# Fitting a helical minibinder to a helix-turn-helix regulator

A surface that mixes oily and polar side chains poses two problems at once. A binder must cover the nonpolar groups without crowding them, and it must offer new partners to the polar groups that it strips of water. The site considered here, on a helix-turn-helix transcriptional regulator from Vibrionaceae, is such a surface: isoleucine, leucine and tryptophan lie among serines, glutamines and charged residues.

The target sequence, which may be one domain of the protein, is: MIGSTFTSETTQQSAQLITERFVRENERRLLTSISRSQAWQLEQKGLFPKRIKLGNRSVCWKLSELMAWVNAQERA

The starting design, a 76-residue minibinder, is: MPEEELSPEAREILHALREQNRDLDRAKREYRRAVAEGDEEEAAFLRSKIRILQSVQRMLEEMLREEIERQEAAAQ

Backbone model:
Amino acid sequence: MIGSTFTSETTQQSAQLITERFVRENERRLLTSISRSQAWQLEQKGLFPKRIKLGNRSVCWKLSELMAWVNAQERA
Amino acid sequence: MPEEELSPEAREILHALREQNRDLDRAKREYRRAVAEGDEEEAAFLRSKIRILQSVQRMLEEMLREEIERQEAAAQ
Repeated sequence: MIGSTFTSETTQQSAQLITERFVRENERRLLTSISRSQAWQLEQKGLFPKRIKLGNRSVCWKLSELMAWVNAQERA
Repeated sequence: MPEEELSPEAREILHALREQNRDLDRAKREYRRAVAEGDEEEAAFLRSKIRILQSVQRMLEEMLREEIERQEAAAQ
């Protein structure tokens, strides 16, 4: 049964494809359903993903962190 | 306790909570409309949004309670 060894090795790679990107405030609001003020209040208590500064007052978030947060709230 | 007697921190949380309550009420009305119109995709989206907003409401309520308790303890 030589083929079974090769098959299990090759099938694991395709399950790990993840598209990470940065998300700005307008899309962050759509994804998370909360306002800028609500997100800021939660962030101060460590209850929302931290923003990443983009130089001159622009901010963003990592998509993976926003989605993890969303999934945690939907479970409740 | 009247709003004017709240610490600046508690007042900011209260303002975020008031905004949250308005957002939740709007989402519930939109959900009922989507169900009545048979818009199943919109209804599912709004159900998820309502769950998120309810979770955030609980977090903000707890944060407000904790901040008021801190203020009262400091006044002893």

All structures and binding outcomes here come from calculation, not from experiment.

The binder's first helix initially meets the target's Ser35 and Gln38. Its second helix runs across the target's Ile34, Leu42, Leu47 and Trp69, reaching Glu74 at one end and Lys45 at the other. Each trial makes one or more substitutions in the incumbent, the best design so far, and is judged against it.

## Trial 1: Val56Ile

Val56Ile is predicted to bind much more weakly, and the starting design remains the incumbent. On the binder's second helix, Val56 sits against the target's Ile34, Leu42 and Trp69. Isoleucine keeps the nonpolar, branched character and adds just one carbon, yet the variant has no reliably modelled binding position. This suggests a snug fit with little spare room.

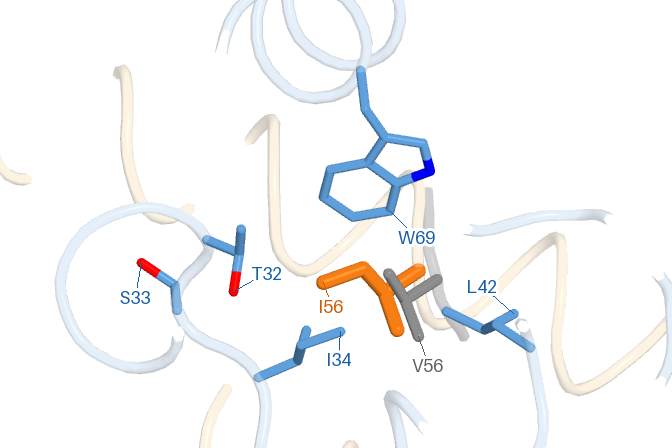
Val56Ile beside the target's Ile34, Leu42 and Trp69, with the old side chain in gray, the new one in orange and target residues in blue. In every panel, a dashed line is a polar contact in that particular model; a bond that most other predictions lack is treated as absent in the text.

## Trial 2: Met63Val

With Met63Val, predicted binding is much stronger, and the variant becomes the incumbent. Further along the second helix, Met63 lies against the target's Gln41 and Lys45, whereas valine keeps only the Lys45 contact. Elsewhere, binder Leu60 now meets target Leu42, binder Glu67 forms a salt bridge with target Lys45, and binder Glu19 gains a hydrogen bond to target Ser37. Binder Gln20 loses its hydrogen bond to target Gln38. A compact nonpolar side chain plausibly lets the helix settle so that its neighbors can engage.

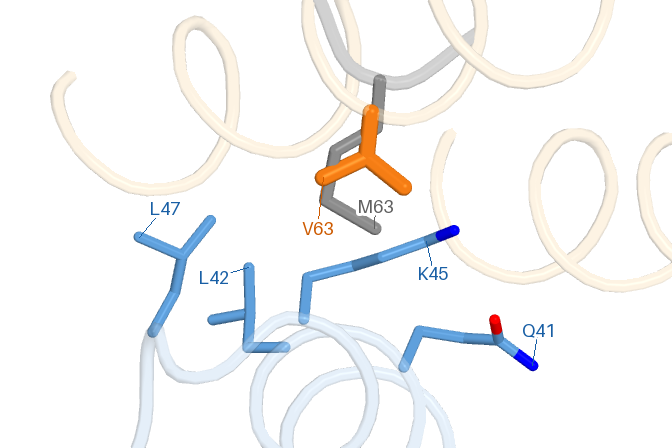
Met63Val with the target's Gln41, Leu42, Lys45 and Leu47.

## Trial 3: Glu19Asn

Glu19Asn is computed to be strongly unfavorable. From the first helix, Glu19 hydrogen-bonds to the target's Ser35 and Ser37, whose hydroxyls are natural partners for a carboxylate. Asparagine is shorter and neutral, and probably cannot span the same gap. The variant's placement on the target is uncertain, and Glu19 stays.

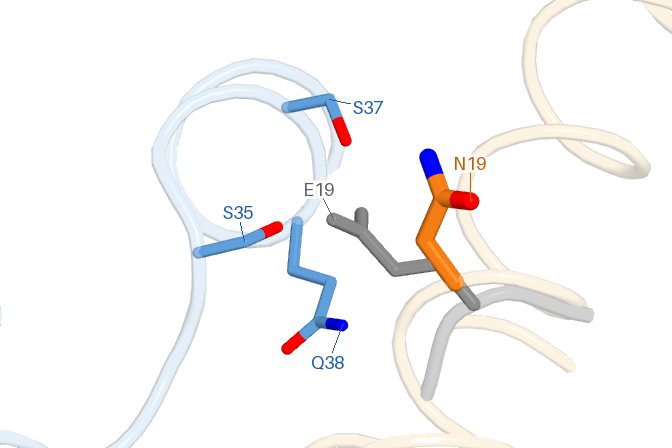
Glu19Asn, laid onto the earlier design's pose, near the target's Ser35, Ser37 and Gln38.

## Trial 4: Ile13Asn

Predicted binding is far weaker with Ile13Asn, which is dropped. Ile13, on the first helix, only grazes the target's Gln41, so lost contact hardly explains why no dependable complex emerges. Replacing a hydrophobic residue with a polar one that forms helices poorly may unsettle the binder itself.

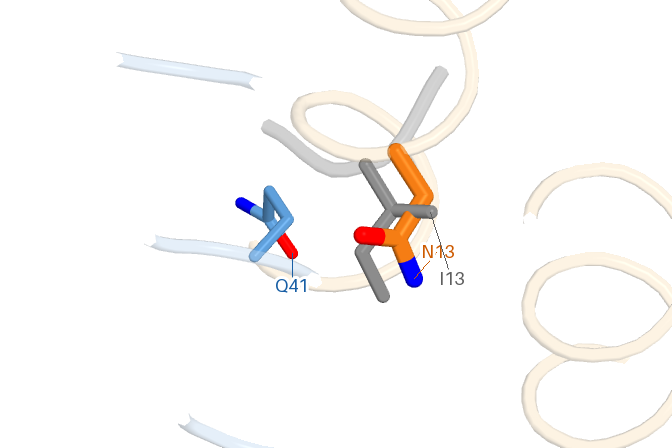
Ile13Asn near the target's Gln41.

## Trial 5: Glu19Pro/Ser55Val

The pair Glu19Pro/Ser55Val is predicted to bind more weakly and is not kept. Proline, which tends to distort helices, gives up the first helix's hydrogen bonds to target Ser35 and Ser37. On the second helix, Ser55 touches and hydrogen-bonds to target Gln73, while valine, lacking a hydroxyl, rests against target Ala76 instead.

Contacts with target Gln38 also rearrange: the binder's Ala16 backbone and Gln20 gain hydrogen bonds, while Asp23 loses its bond and Gln20 its packing. Binder Lys49 leaves target Ser33. Both substitutions remove polar partners, so neither can be singled out.

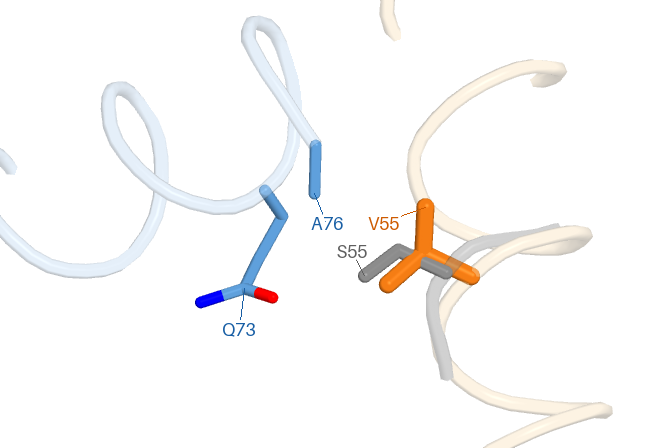
Ser55Val with the target's Gln73 and Ala76.

## Trial 6: Leu53Tyr

Leu53Tyr makes predicted binding much weaker, so leucine stays. This second-helix residue makes only glancing contact with the target's loop residues Ser33 and Ile34. A large, rigid ring might seem able to extend that contact, but the variant cannot be placed with confidence. The space beside the loop may be too narrow.

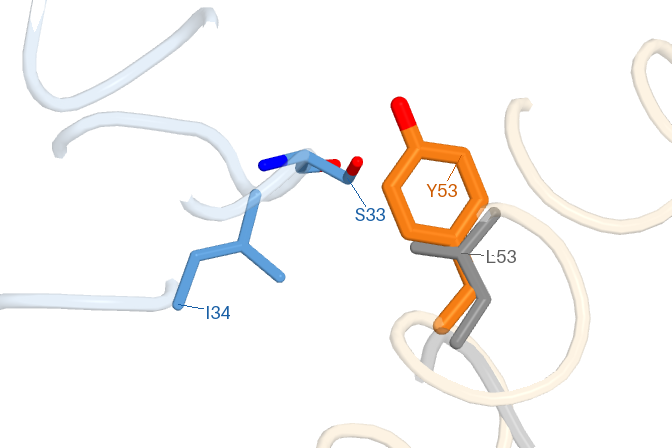
Leu53Tyr, laid onto the earlier design's pose, beside the target's Ser33 and Ile34.

## Trial 7: Arg51Phe

Arg51Phe is computed to be highly unfavorable and is discarded. Arg51 extends from the second helix to hydrogen-bond with the backbone of the target's Glu74. Phenylalanine has no donor to offer a backbone carbonyl, which may be why the variant finds no convincing bound arrangement.

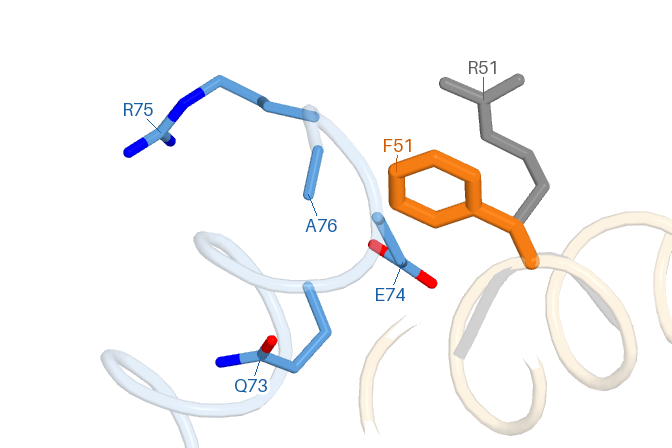
Arg51Phe, laid onto the earlier design's pose, near the target's Gln73, Glu74, Arg75 and Ala76.

## Trial 8: Arg51Tyr

Arg51Tyr is also predicted to bind far more weakly, again without a trustworthy pose, and Arg51 is retained. Tyrosine can donate a hydrogen bond, but its hydroxyl is fixed on a stiff, uncharged ring. Reaching the target's Glu74 backbone appears to take more than a donor, perhaps arginine's flexibility or positive charge.

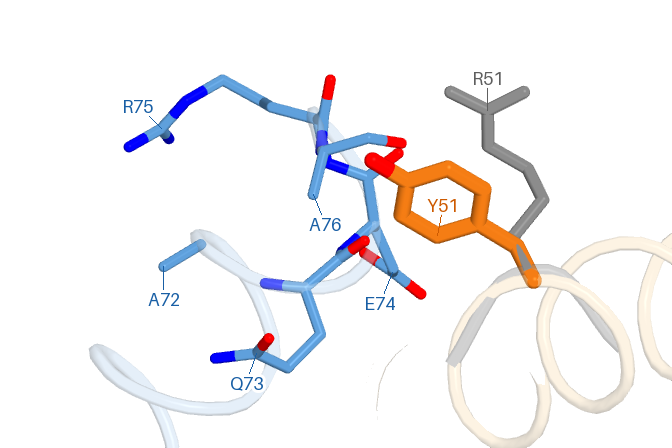
Arg51Tyr, laid onto the earlier design's pose, near target residues Ala72 through Ala76.

## Trial 9: Gln20Asn/Arg51Gly

For Gln20Asn/Arg51Gly, predicted binding is much weaker, and neither substitution is carried forward. Gln20, on the first helix, lies against the target's Gln38, and asparagine shortens it by one carbon. Glycine removes the side chain that reaches the target's Glu74 backbone and makes the second helix more flexible. The complex is poorly defined. That fits the earlier losses at position 51, although this trial cannot separate the two changes.

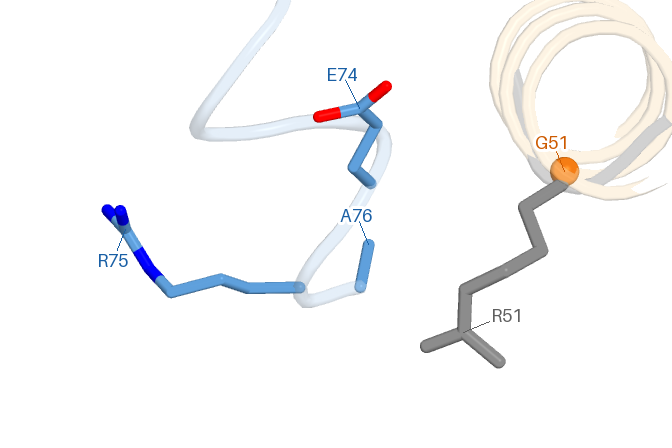
Arg51Gly, laid onto the earlier design's pose, near the target's Glu74, Arg75 and Ala76.

## Trial 10: Glu67Leu

Glu67Leu is computed to be very unfavorable, leaving the incumbent unchanged. Late in the second helix, Glu67 pairs its negative charge with the target's Lys45. Leucine suits a helix but cannot form a salt bridge, and no clear binding mode remains. The charge pair probably helps secure this end of the interface.

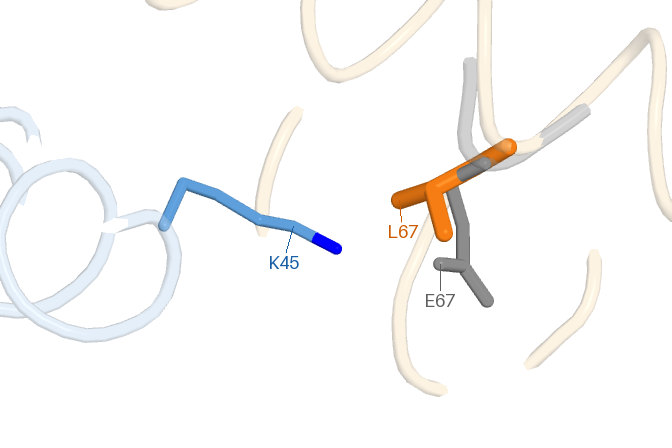
Glu67Leu, laid onto the earlier design's pose, beside the target's Lys45.

## Trial 11: Gln20Val

Gln20Val is predicted to bind much more weakly and is set aside. The binder's Gln20 rests on the target's Gln38, amide beside amide. Valine puts a branched hydrocarbon next to that polar group, and the model no longer settles on a pose. A side chain capable of hydrogen bonding seems better suited here.

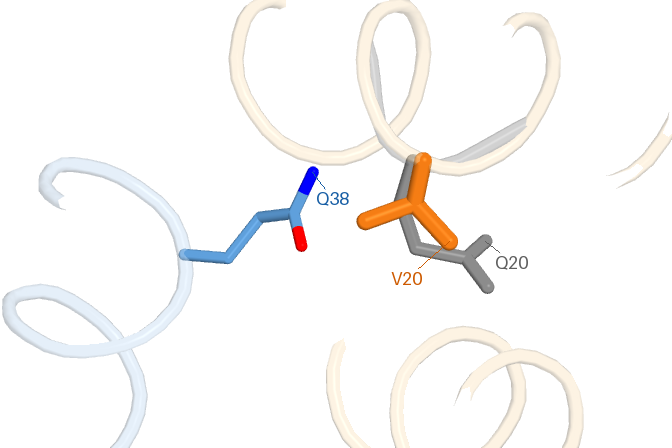
Gln20Val, laid onto the earlier design's pose, beside the target's Gln38.

## Trial 12: Val63Trp

Predicted binding is far weaker with Val63Trp, so valine stays. The binder's Val63 fits against the target's Lys45, whereas the tryptophan variant has no reliable docking position. Together with the gain from replacing methionine, this suggests that bulk at position 63 holds the second helix away from the target.

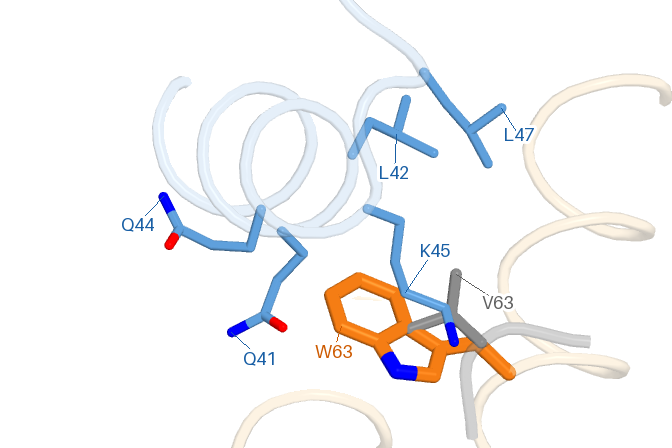
Val63Trp among the target's Gln41, Leu42, Gln44, Lys45 and Leu47.

## Trial 13: Ala16Asn

Ala16Asn is computed to be strongly unfavorable and is not adopted. On the first helix, Ala16 simply touches the target's Gln38. Asparagine contacts target Ser37, Gln38 and Gln41, hydrogen-bonding to Ser37 and Gln41 and making a backbone hydrogen bond with Gln38.

However, binder Glu19 loses its bonds to target Ser35 and Ser37, and binder Asp23 loses its bond to target Gln38. The larger residue apparently displaces a better network. New contacts at one position must be weighed against what its neighbors give up.

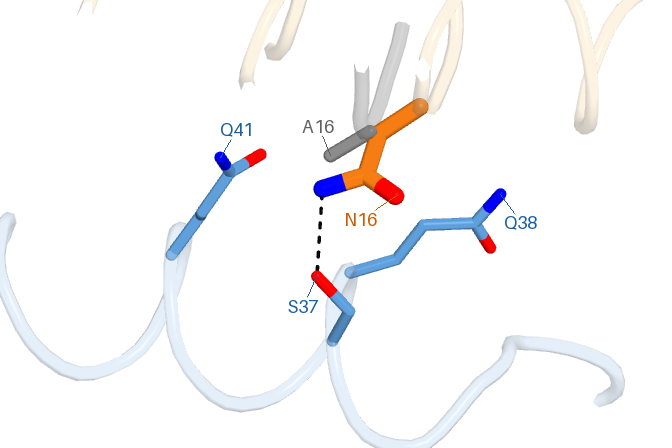
Ala16Asn with the target's Ser37, Gln38 and Gln41.

## Trial 14: Glu12Asp/Arg58Glu

Glu12Asp/Arg58Glu is predicted to bind far more weakly, and the incumbent stands. Position 12, on the first helix, just brushes the target's Gln41 with either acid. On the second helix, Arg58 grazes the target's Ala76, and glutamate makes no lasting contact.

The clearer losses lie elsewhere: binder Lys49 leaves target Ser33, binder Ile52 leaves target Gln73, and the salt bridge from binder Glu67 to target Lys45 breaks. The charge reversal or aspartate's lower helix propensity could shift the binder, but the local contacts do not identify a cause.

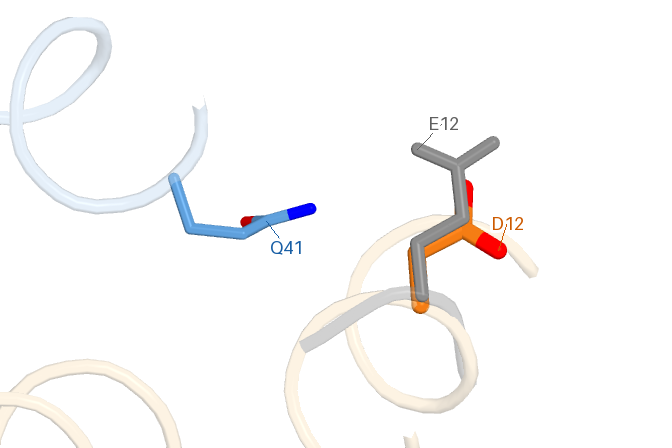
Glu12Asp near the target's Gln41.

## Trial 15: Asp23Asn/Ser55Thr

With Asp23Asn/Ser55Thr, predicted binding is much weaker, and both are dropped. Asp23, on the first helix, hydrogen-bonds to the target's Gln38, and asparagine removes its charge. Ser55, on the second, bonds to the target's Gln73, and threonine adds a methyl beside the hydroxyl. Although both changes look conservative, the bound geometry becomes uncertain. Either or both could be responsible.

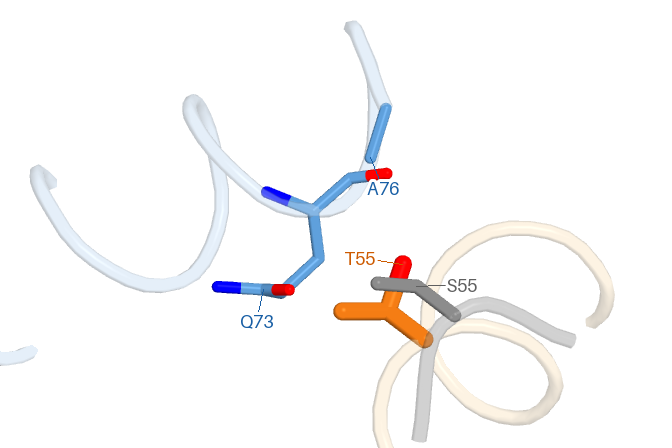
Ser55Thr, laid onto the earlier design's pose, near the target's Gln73 and Ala76.

## Trial 16: Val63Asp

Val63Asp is computed to be highly unfavorable and is not retained. An acid near the target's Lys45 might be expected to form a salt bridge, but no well-defined complex results. The binder's valine probably uses the hydrocarbon part of that lysine, where a carboxylate would be costly to shield from water. Small size alone is apparently not enough.

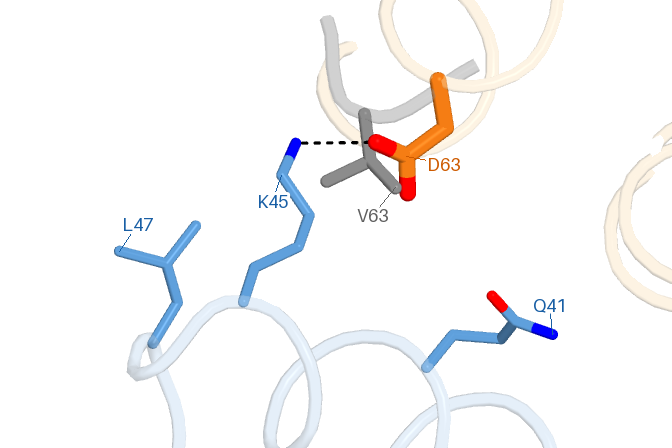
Val63Asp near the target's Gln41, Lys45 and Leu47.

## Trial 17: Tyr31Phe/Ile50Val

Tyr31Phe/Ile50Val is predicted to bind more tightly and becomes the incumbent, with Val63 retained. The substitutions remove a hydroxyl from the first helix and a methyl from the second, and neither position touches the target consistently before or after. Binder Glu19 gains a hydrogen bond to target Gln38, while binder Ala16 loses contact with it. Altered packing within the binder may adjust how the helices are presented, but the contacts give no firm explanation, and neither substitution can claim the gain alone.

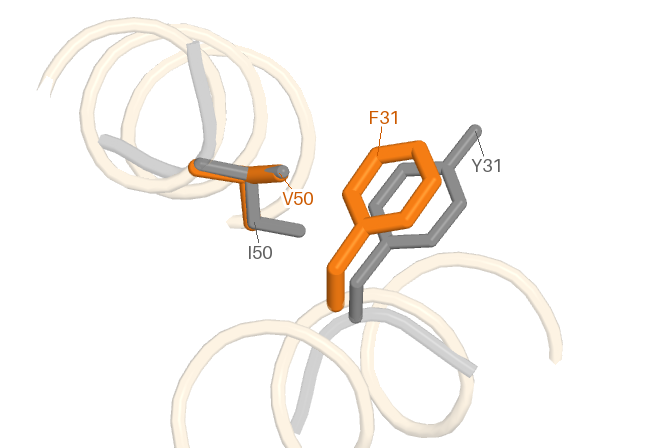
Tyr31Phe/Ile50Val, with no target residue close enough to be drawn.

## Trial 18: Val56Phe

Val56Phe makes predicted binding far weaker, so Val56 stays. An aromatic ring is chemically compatible with the target's Ile34, Leu42 and Trp69, against which the valine sits, yet the variant cannot be positioned reliably. As with isoleucine, the likely obstacle is size.

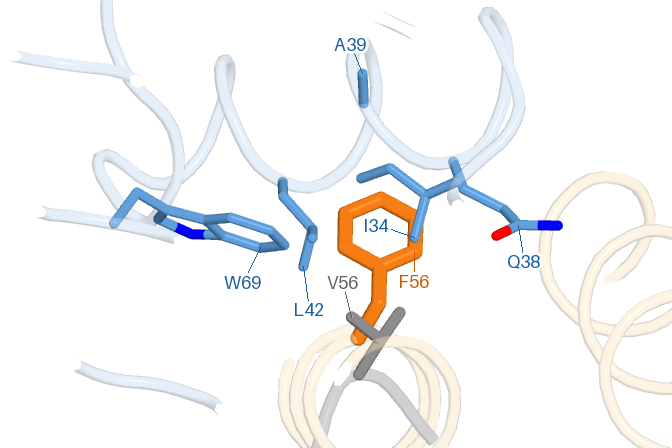
Val56Phe, laid onto the earlier design's pose, among the target's Ile34, Gln38, Ala39, Leu42 and Trp69.

## Trial 19: Gln20Asn

Predicted binding is stronger with Gln20Asn, and this variant becomes the incumbent. Where glutamine only rests on the target's Gln38, asparagine keeps that contact and adds a hydrogen bond. Binder Ala16 also regains its contact with Gln38. The shorter amide seems to fit this spacing better.

This substitution was part of the unfavorable pair in trial 9. The result here points toward Arg51Gly as the cause of that loss, though the binder has since acquired Phe31 and Val50.

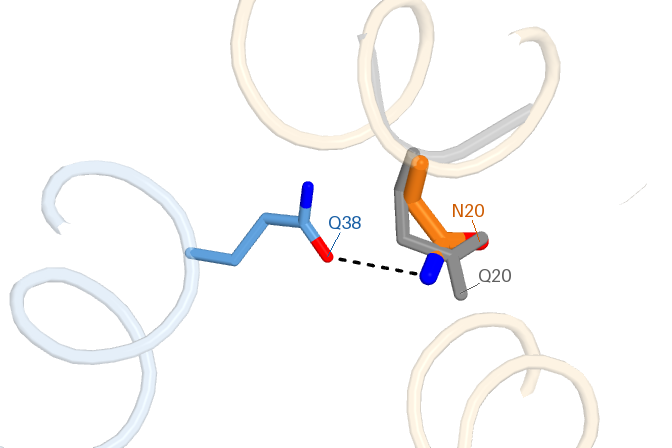
Gln20Asn with the target's Gln38.

## The final design

The best design overall carries Gln20Asn/Tyr31Phe/Ile50Val/Met63Val. It is predicted to bind much more tightly than the starting design, and its interface is modelled with confidence.

Its sequence is: MPEEELSPEAREILHALRENNRDLDRAKREFRRAVAEGDEEEAAFLRSKVRILQSVQRMLEEVLREEIERQEAAAQ

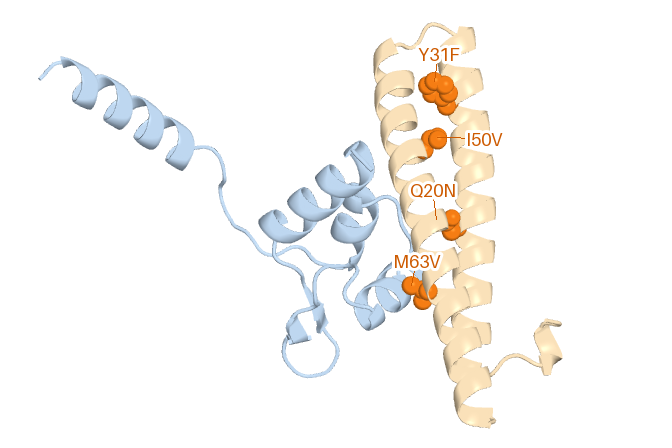
The final complex, with the target in pale blue, the binder in pale orange and the side chains that differ from the start as orange spheres.

## What this target wants from a binder

The predictions favor a closely fitted nonpolar center on the binder's second helix. Ile52 covers the target's Trp69, Gln73 and Glu74, and Val56 fits against Ile34, Leu42 and Trp69. Binder Met59 and Leu60 add cover for target Leu42, with Met59 also reaching Leu47. Position 63 does best with a small nonpolar side chain against target Lys45.

Polar partners are favored around this center. At one end, binder Glu67 pairs with target Lys45. At the other, binder Ser48 and Arg51 bond to target Glu74 and Ser55 to target Gln73, while binder Lys49 rests on target Ser33. On the first helix, the predictions favor a small Ala16 and the hydrogen-bonding group of Glu19, Asn20 and Asp23 around target Gln38, with Glu19 also reaching target Ser35. Away from the interface, Phe31 and Val50 are favored as a pair.

The predictions argue against added bulk at binder positions 53, 56 and 63, an acid at 63, and asparagine at 13, 16 or 19. They also disfavor aromatic rings in place of Arg51 and hydrocarbon side chains in place of the polar residues at 20 and 67.